Designing a minibinder for a Streptomycetaceae AMIN-like protein

The starting design is a 72-residue minibinder that sits against the strands and neighbouring loops of its target, an AMIN-like domain-containing protein from Streptomycetaceae. Every structure and binding outcome here is a prediction, with no experimental measurement behind it.

Target sequence: MINTRIRQFVALTTGALLAACLSFAAPASASTLSAATAATQAPTPLVVNARWGGHATFDRIVIDLQGYTPTVTVTPVAQLVYDGSGKPVPLAGKHFLEIRLNPAAAHDDAGGSVYQGPKLQKIYLSKLKGLAMTGDYEGYVTFGAAFDTVPYYRAYSLHSPERFVVDIAH

Starting binder: QFRGYDEIEGISRESVREFYRSLFPLVPAENVRLFRDKDGRYNLVDEDDPVMQGLTDEQQAKMAAFVKEQLQ

Here is the predicted structure of the unmutated complex.
């Protein structure tokens, strides 16, 4: 058995616990259970790394996670900007994807970074020309990817270990 | 697969994996190889996904020291 398997110790859906409070129709109990349920909700997944590689027919981005894969949205955008400052991300390109993870954090409870990858990287793959972490704020972690041509991509999660993948077709 | 890169010979896979985990303790590393690009920078490749791990300048310095130690 692989010792590096990551367990999601909080496997219960948070919605189910909140729904149980509503099933009993007890407002005071629901309020108390809601507070306790909020304390028992699955920990926010952590974004700990980003990697990339060229394959024969596609380029791959991998975002490494601890916990579970949250909602991830991949969206074409006209420009990459940093979430906090709004300043342009210094990656050259003609087309850009925003990869937005929520709920997520790239820092621990003390505010220290847990993200171990580069925050800004020029890349020289067939399609992928750059990758940056553009935000880690208010439960959102955001990456930007840069391209010289329109990206055609597939995005999906993989498990054991937990990671999110974006494959960009050549 | 990783055009423009030369694999570093003479260092065991076990040593490379242990070193990768020292830099990235939160990322599982089971099947990692060490490569050097045309500019002399080191890269770690995860053969299972296959993707490459970018390294910060601090991590590059640690990698260079590791390689020197291993090849002595």
């Amino acid at each position: 058995m692989i010792n590096t398997r990551i367990r999601q110790f909080v496997a219960l859906t948070t919605g189910a616990l909140l729904a149980a409070c509503l099933s009993f129709a007890a407002p005071a109990s629901a309020s108390t259970l809601s507070a306790a349920t909020a304390a028992t909700q699955a920990p926010t997944p952590l974004v700990v790394n980003a990697r990339w590689g060229g394959h024969a027919t596609f380029d791959r981005i991998v975002i490494d996670l601890q916990g579970y894969t949250p909602t991830v949205t991949v969206t074409p955008v006209a420009q990459l900007v940093y979430d906090g400052s709004g300043k342009p991300v210094p990656l050259a390109g003609k087309h850009f994807l925003e990869i937005r993870l929520n709920p997520a954090a790239a820092h621990d409870d003390a505010g220290g970074s847990v993200y171990q990858g580069p925050k800004l990287q020029k890349i020289y793959l067939s399609k992928l020309k750059g990758l940056a972490m553009t935000g880690d704020y208010e439960g959102y972690v955001t990456f930007g990817a840069a391209f010289d041509t329109v990206p055609y991509y597939r995005a999906y999660s993989l498990h054991s270990p937990e990671r999110f993948v974006v494959d960009i077709a050549h | 697969q990783f055009r423009g890169y030369d694999e570093i010979e003479g260092i065991s896979r076990e040593s490379v994996r242990e070193f990768y985990r020292s830099l990235f303790p939160l990322v599982p590393a089971e099947n990692v190889r060490l490569f050097r690009d045309k500019d002399g920078r080191y890269n770690l490749v995860d053969e299972d996904d296959p993707v490459m791990q970018g390294l910060t300048d601090e991590q590059q310095a640690k990698m260079a020291a590791f390689v020197k130690e291993q090849l002595q």

The binder's third strand pairs with the target through a backbone hydrogen bond from Met52 to target Trp52. Nearby, binder Asp46 and Asp49 form salt bridges with target arginines, while the binder loop from Phe24 to Pro28 rests on a patch around target Val48 and Gln116. Each design is compared with its parent, the best so far, and only an improvement is carried forward.

Binder Pro50 lies against target His55 and hydrogen-bonds to it through the backbone. What happens to predicted affinity on mutating Pro50 to Val? It falls sharply. No reliable pose emerges, but a branched side chain may suit the backbone shape here poorly.

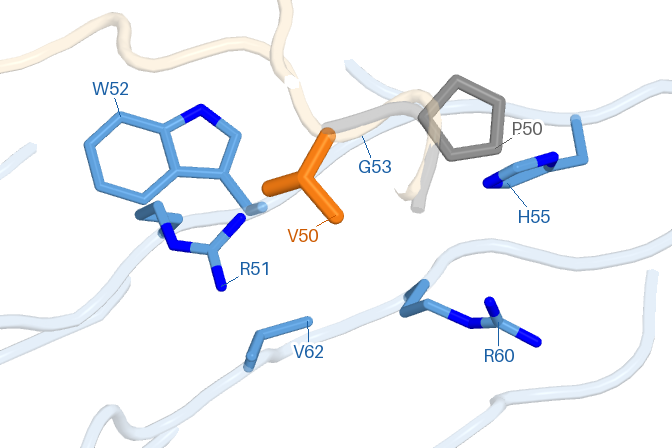
Pro50 to Val near target His55, with the old side chain gray, the new one orange and target residues blue. Dashes in these pictures mark polar contacts in a single prediction; the text goes by what most predictions agree on, which may be fewer bonds.

Binder Pro28 touches target Pro161, and binder Met52 pairs with target Trp52. Is Pro28 to Leu with Met52 to Leu harmful or helpful? Harmful, the prediction suggests. The binder's placement becomes uncertain, and neither mutation can be blamed alone.

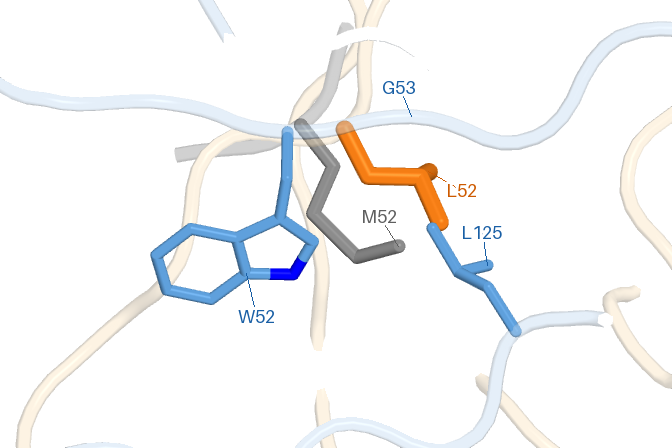
Met52 to Leu near target Trp52, Gly53 and Leu125.

Binder Phe24 rests on target Gln116, while binder Val51 nestles among target Arg51, Trp52, Arg60 and Val62. How does Phe24 to Arg with Val51 to Thr compare with the parent? It matches closely in predicted affinity, so the parent stays. In a shifted pose, Thr51 hydrogen-bonds to target Arg60, but Arg24 approaches the similarly charged target Arg51, which loses its salt bridge to binder Asp46. Gains and losses may cancel.

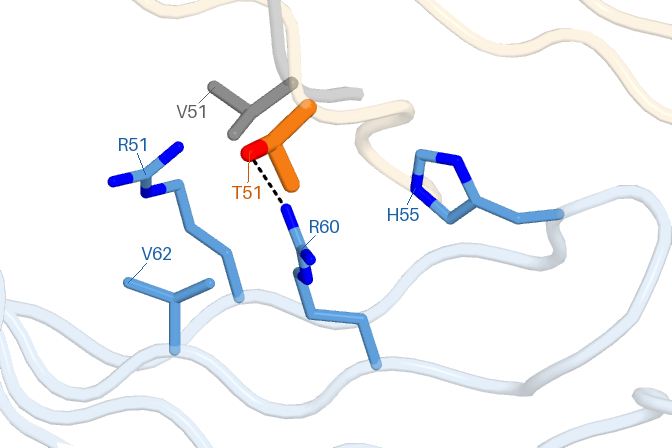
Val51 to Thr near target Arg51, Arg60 and Val62, with the old binder overlaid on the new pose.

Binder Leu26 touches target Val48, Gln66 and Gln116. Is Leu26 to Arg at least as good as the parent? Yes, it is predicted to surpass it, and becomes the new parent. Arg26 keeps those partners, reaches target Val114, and hydrogen-bonds to Gln66 and, through the backbone, Gln116. Its long stem and polar tip probably suit this mixture of valines and glutamines.

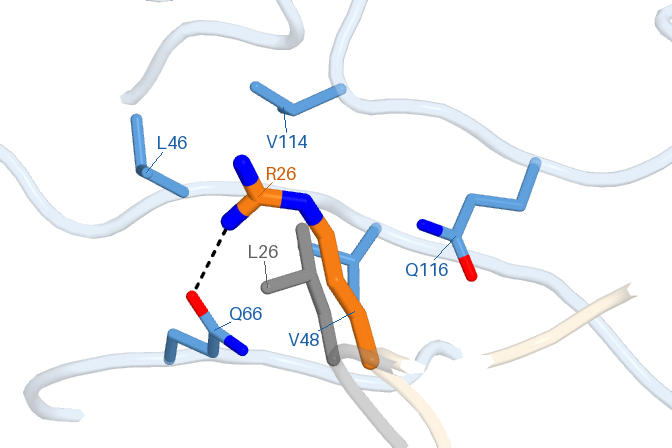
Leu26 to Arg among target Val48, Gln66, Val114 and Gln116.

With binder Arg26 spanning that patch, does Arg26 to Ser enhance affinity? No, predicted affinity is greatly diminished, and no dependable pose remains. Serine is probably too short to cover the patch, which this parent seems to rely on.

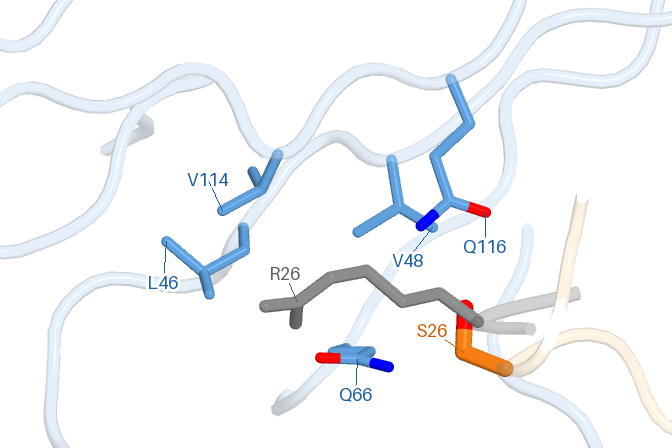
Arg26 to Ser near target Val48, Gln66, Val114 and Gln116.

In the parent, binder Pro25 leans on target Gln116. What does Pro25 to Met do to affinity? Computed affinity drops steeply. The pose is unresolved, though proline's rigid ring may be needed to shape the loop carrying Arg26.

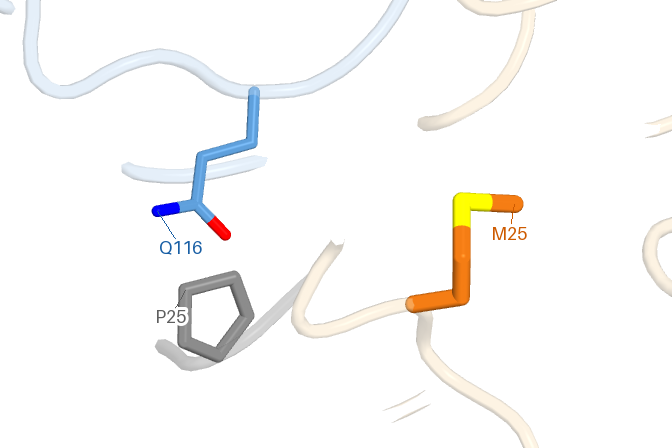
Pro25 to Met beside target Gln116.

Binder Pro28 still meets target Pro161, and binder Asn43 only grazes target Trp52. Does Pro28 to Ser with Asn43 to Val help or harm? It helps, by prediction, and both mutations are kept. Neither new residue holds a steady target contact. Binder Phe24 gains target Gly117 while some contacts with target Gln116 vanish, so the interface offers no clear explanation.

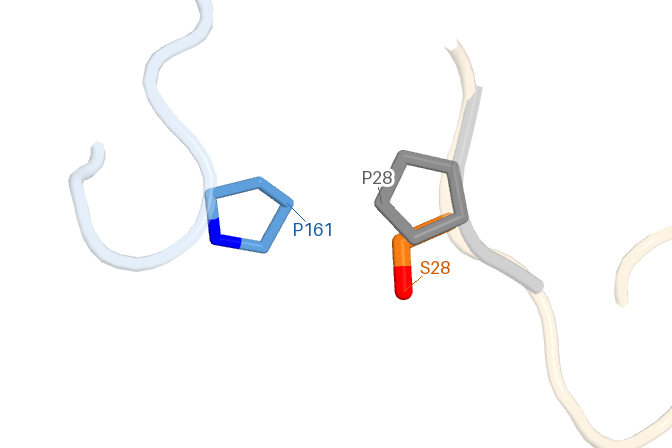
Pro28 to Ser beside target Pro161.

Binder Val51 now sits against target Arg51, Trp52 and Arg60. How does Val51 to Glu measure up to the parent? It falls far short in modelled affinity, with no trustworthy pose. Despite the neighbouring arginines, burying a longer, charged side chain here is probably costly.

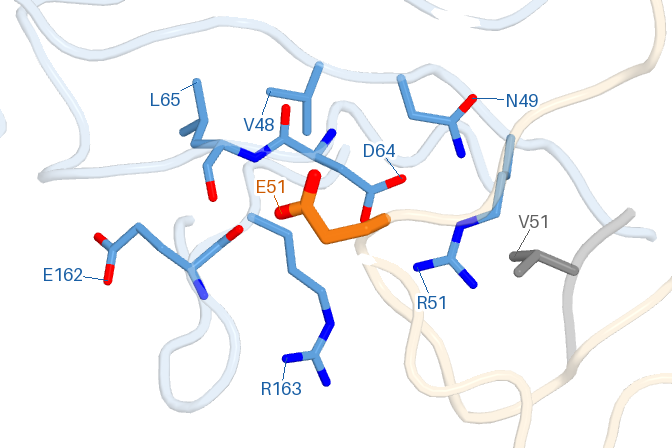
Val51 to Glu, with target Arg51, Asp64, Glu162 and Arg163.

Binder Phe19, in the first helix, and Phe35, in the first strand, make no lasting target contact. Does Phe19 to Met with Phe35 to Tyr clear the bar set by the parent? Yes, by a wide predicted margin, and both are carried forward. Neither new residue engages the target. Binder Arg26 regains its backbone bond to target Gln116, and binder Asp49 loses its salt bridge to target Arg163. That hardly explains the gain, which may arise within the binder's own fold.

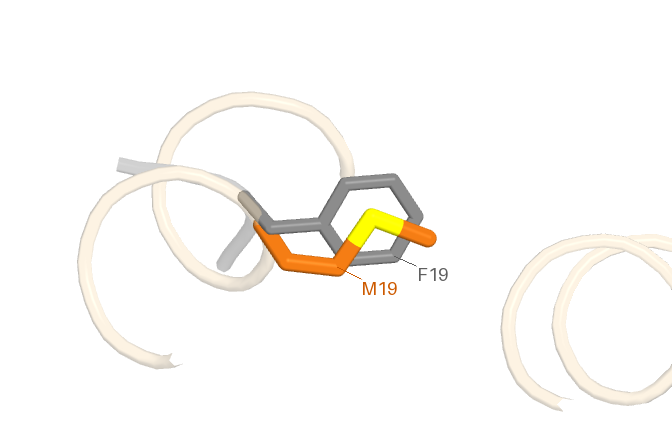
Phe19 to Met, with no target residue close enough to draw.

Binder Pro50 still rests on target His55 and bonds to it through the backbone. Does Pro50 to Gly show enhanced affinity? Yes, predicted affinity is enhanced, making this the parent. Gly50 keeps the hydrogen bond, and binder Asp49 gains contacts with target Arg51, Arg60 and Arg163. Glycine may let the backbone settle in a way that proline limits and valine resists.

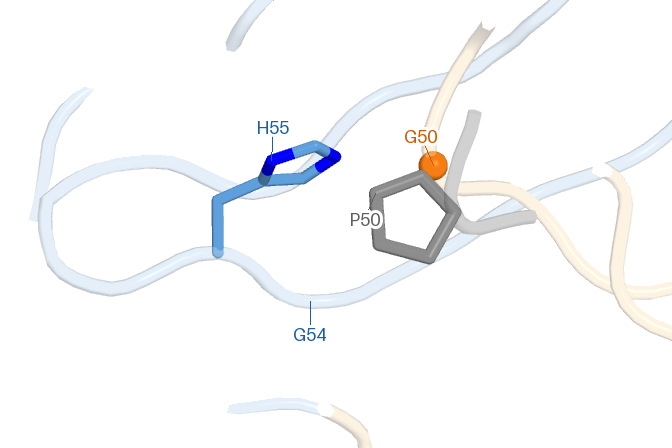
Pro50 to Gly beside target Gly54 and His55.

Binder Tyr20, in the first helix, just brushes target Asn49 and Arg51. What happens when Tyr20 to His is introduced? Predicted affinity falls. His20 has no steady target contact, and its smaller ring may also support the binder's fold less well.

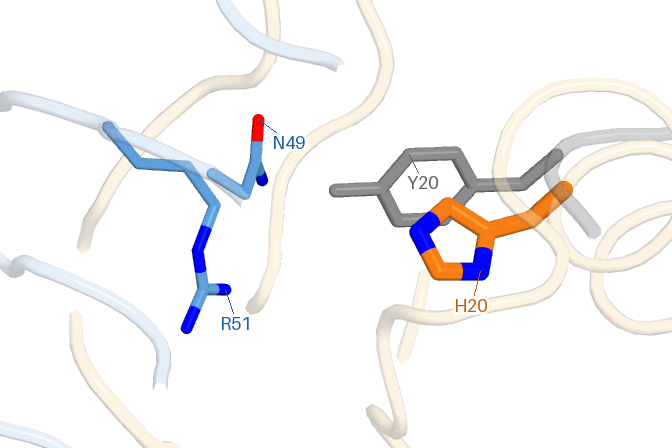
Tyr20 to His near target Asn49 and Arg51.

Binder Leu23, in the same helix, skims target Gln116, while binder Phe24 presses against it. Is Leu23 to Ile with Phe24 to Ala harmful or helpful? Harmful, as modelled. Ile23 still skims Gln116, but Ala24 loses touch, the pose shifts, and binder Arg26 lets go of target Gln66 and Val114. Losing the aromatic ring may loosen the loop, though the two mutations are not tested separately.

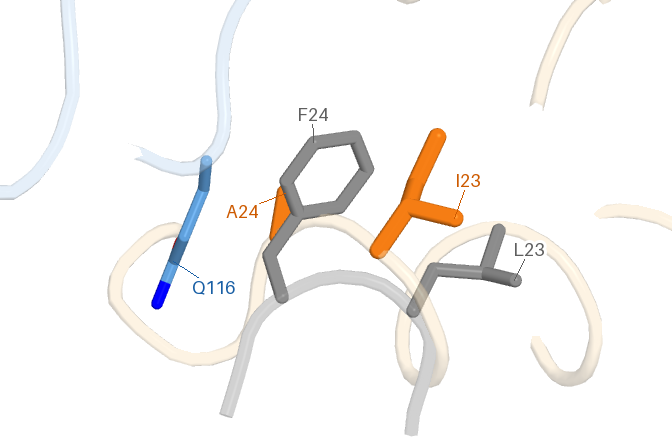
Leu23 to Ile and Phe24 to Ala near target Gln116.

Binder Val51 fills the space among target Arg51, Trp52, Arg60 and Val62. How does Val51 to Phe compare with the parent? It is predicted to bind far less well. Phe51 keeps all those partners except Trp52, but the binder loses Asp46's salt bridge to target Arg51 and Asp49's backbone bond to target Arg60. The ring is probably too bulky to let its neighbours seat properly.

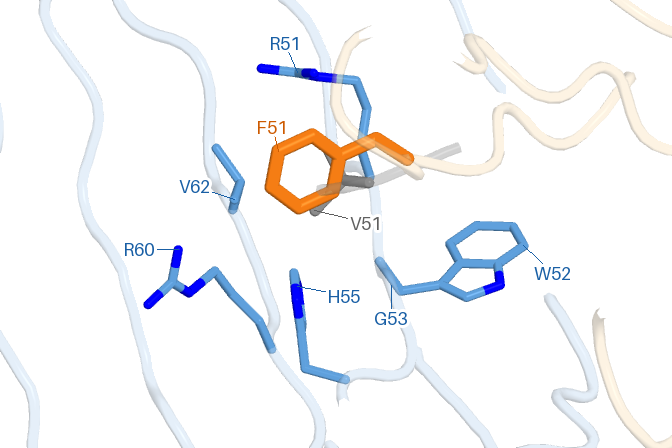
Val51 to Phe among target Arg51, Trp52, Arg60 and Val62.

Binder Asp49 forms salt bridges with target Arg51 and Arg163, and binder Met52 pairs with and leans on target Trp52. Does Asp49 to Asn with Met52 to Pro at least equal the parent? No, its expected affinity falls far short. Asn49 offers only a hydrogen bond to Arg163, and Pro52 touches target Gly53 instead of pairing with Trp52. Asparagine lacks the charge and proline lacks a backbone NH, so either or both could be responsible.

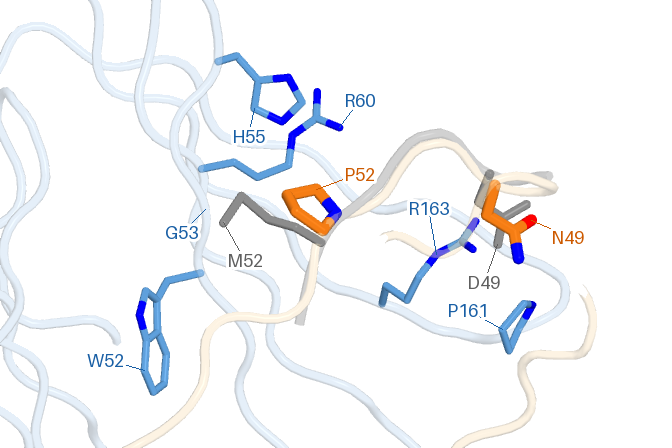
Asp49 to Asn and Met52 to Pro near target Trp52, Gly53 and Arg163, with the old binder overlaid on the new pose.

Binder Arg26 contacts target Val48, Val114 and Gln66, while binder Met52 holds target Trp52. Does Arg26 to Ser with Met52 to Gly enhance affinity? No, predicted affinity is comparable, and the parent stays. Ser26 makes no steady target contact, but Gly52 keeps the backbone bond. The pose shifts, bringing binder Phe2 onto target Gly53 and binder Tyr5 onto target Trp52. These contacts may offset a serine that was costly in an earlier parent.

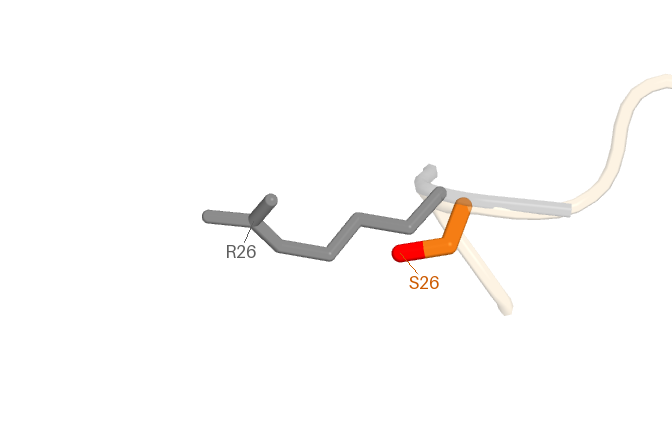
Arg26 to Ser, with the old binder overlaid on the new pose and no target residue close enough to draw.

The best design overall carries Phe19 to Met, Leu26 to Arg, Pro28 to Ser, Phe35 to Tyr, Asn43 to Val and Pro50 to Gly. It is predicted to bind far better than the start, with a confidently modelled interface.

Final binder: QFRGYDEIEGISRESVREMYRSLFPRVSAENVRLYRDKDGRYVLVDEDDGVMQGLTDEQQAKMAAFVKEQLQ

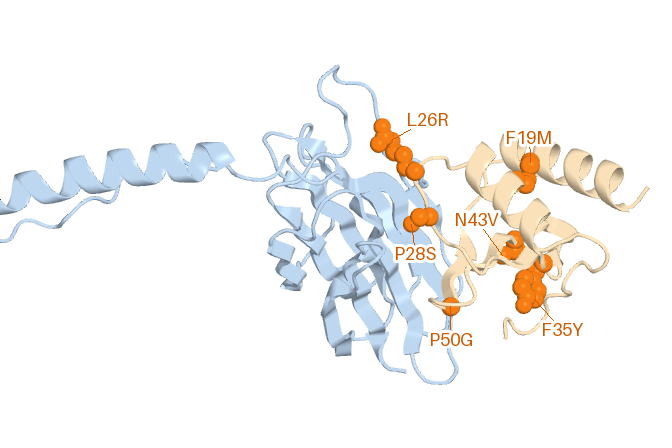
The final complex, with the target pale blue, the binder pale orange and side chains that differ from the start as orange spheres.

The predictions favor a binder strand whose backbone pairs with target Trp52, with glycine at binder position 50, a compact side chain such as valine at 51, and a free backbone NH at 52. Aspartates at binder positions 46 and 49 complement target Arg51 and Arg163. In the binder's loop, they favor Phe24, Pro25 and Arg26 against the target's valines and glutamines, although a shifted pose can manage without the arginine. Elsewhere on the binder, they favor Tyr20 over histidine, along with Met19 plus Tyr35 and Ser28 plus Val43, each supported only as a pair. They argue against valine at 50, glutamate or phenylalanine at 51, methionine at 25, and removing the charge at 49 together with the backbone bond at 52.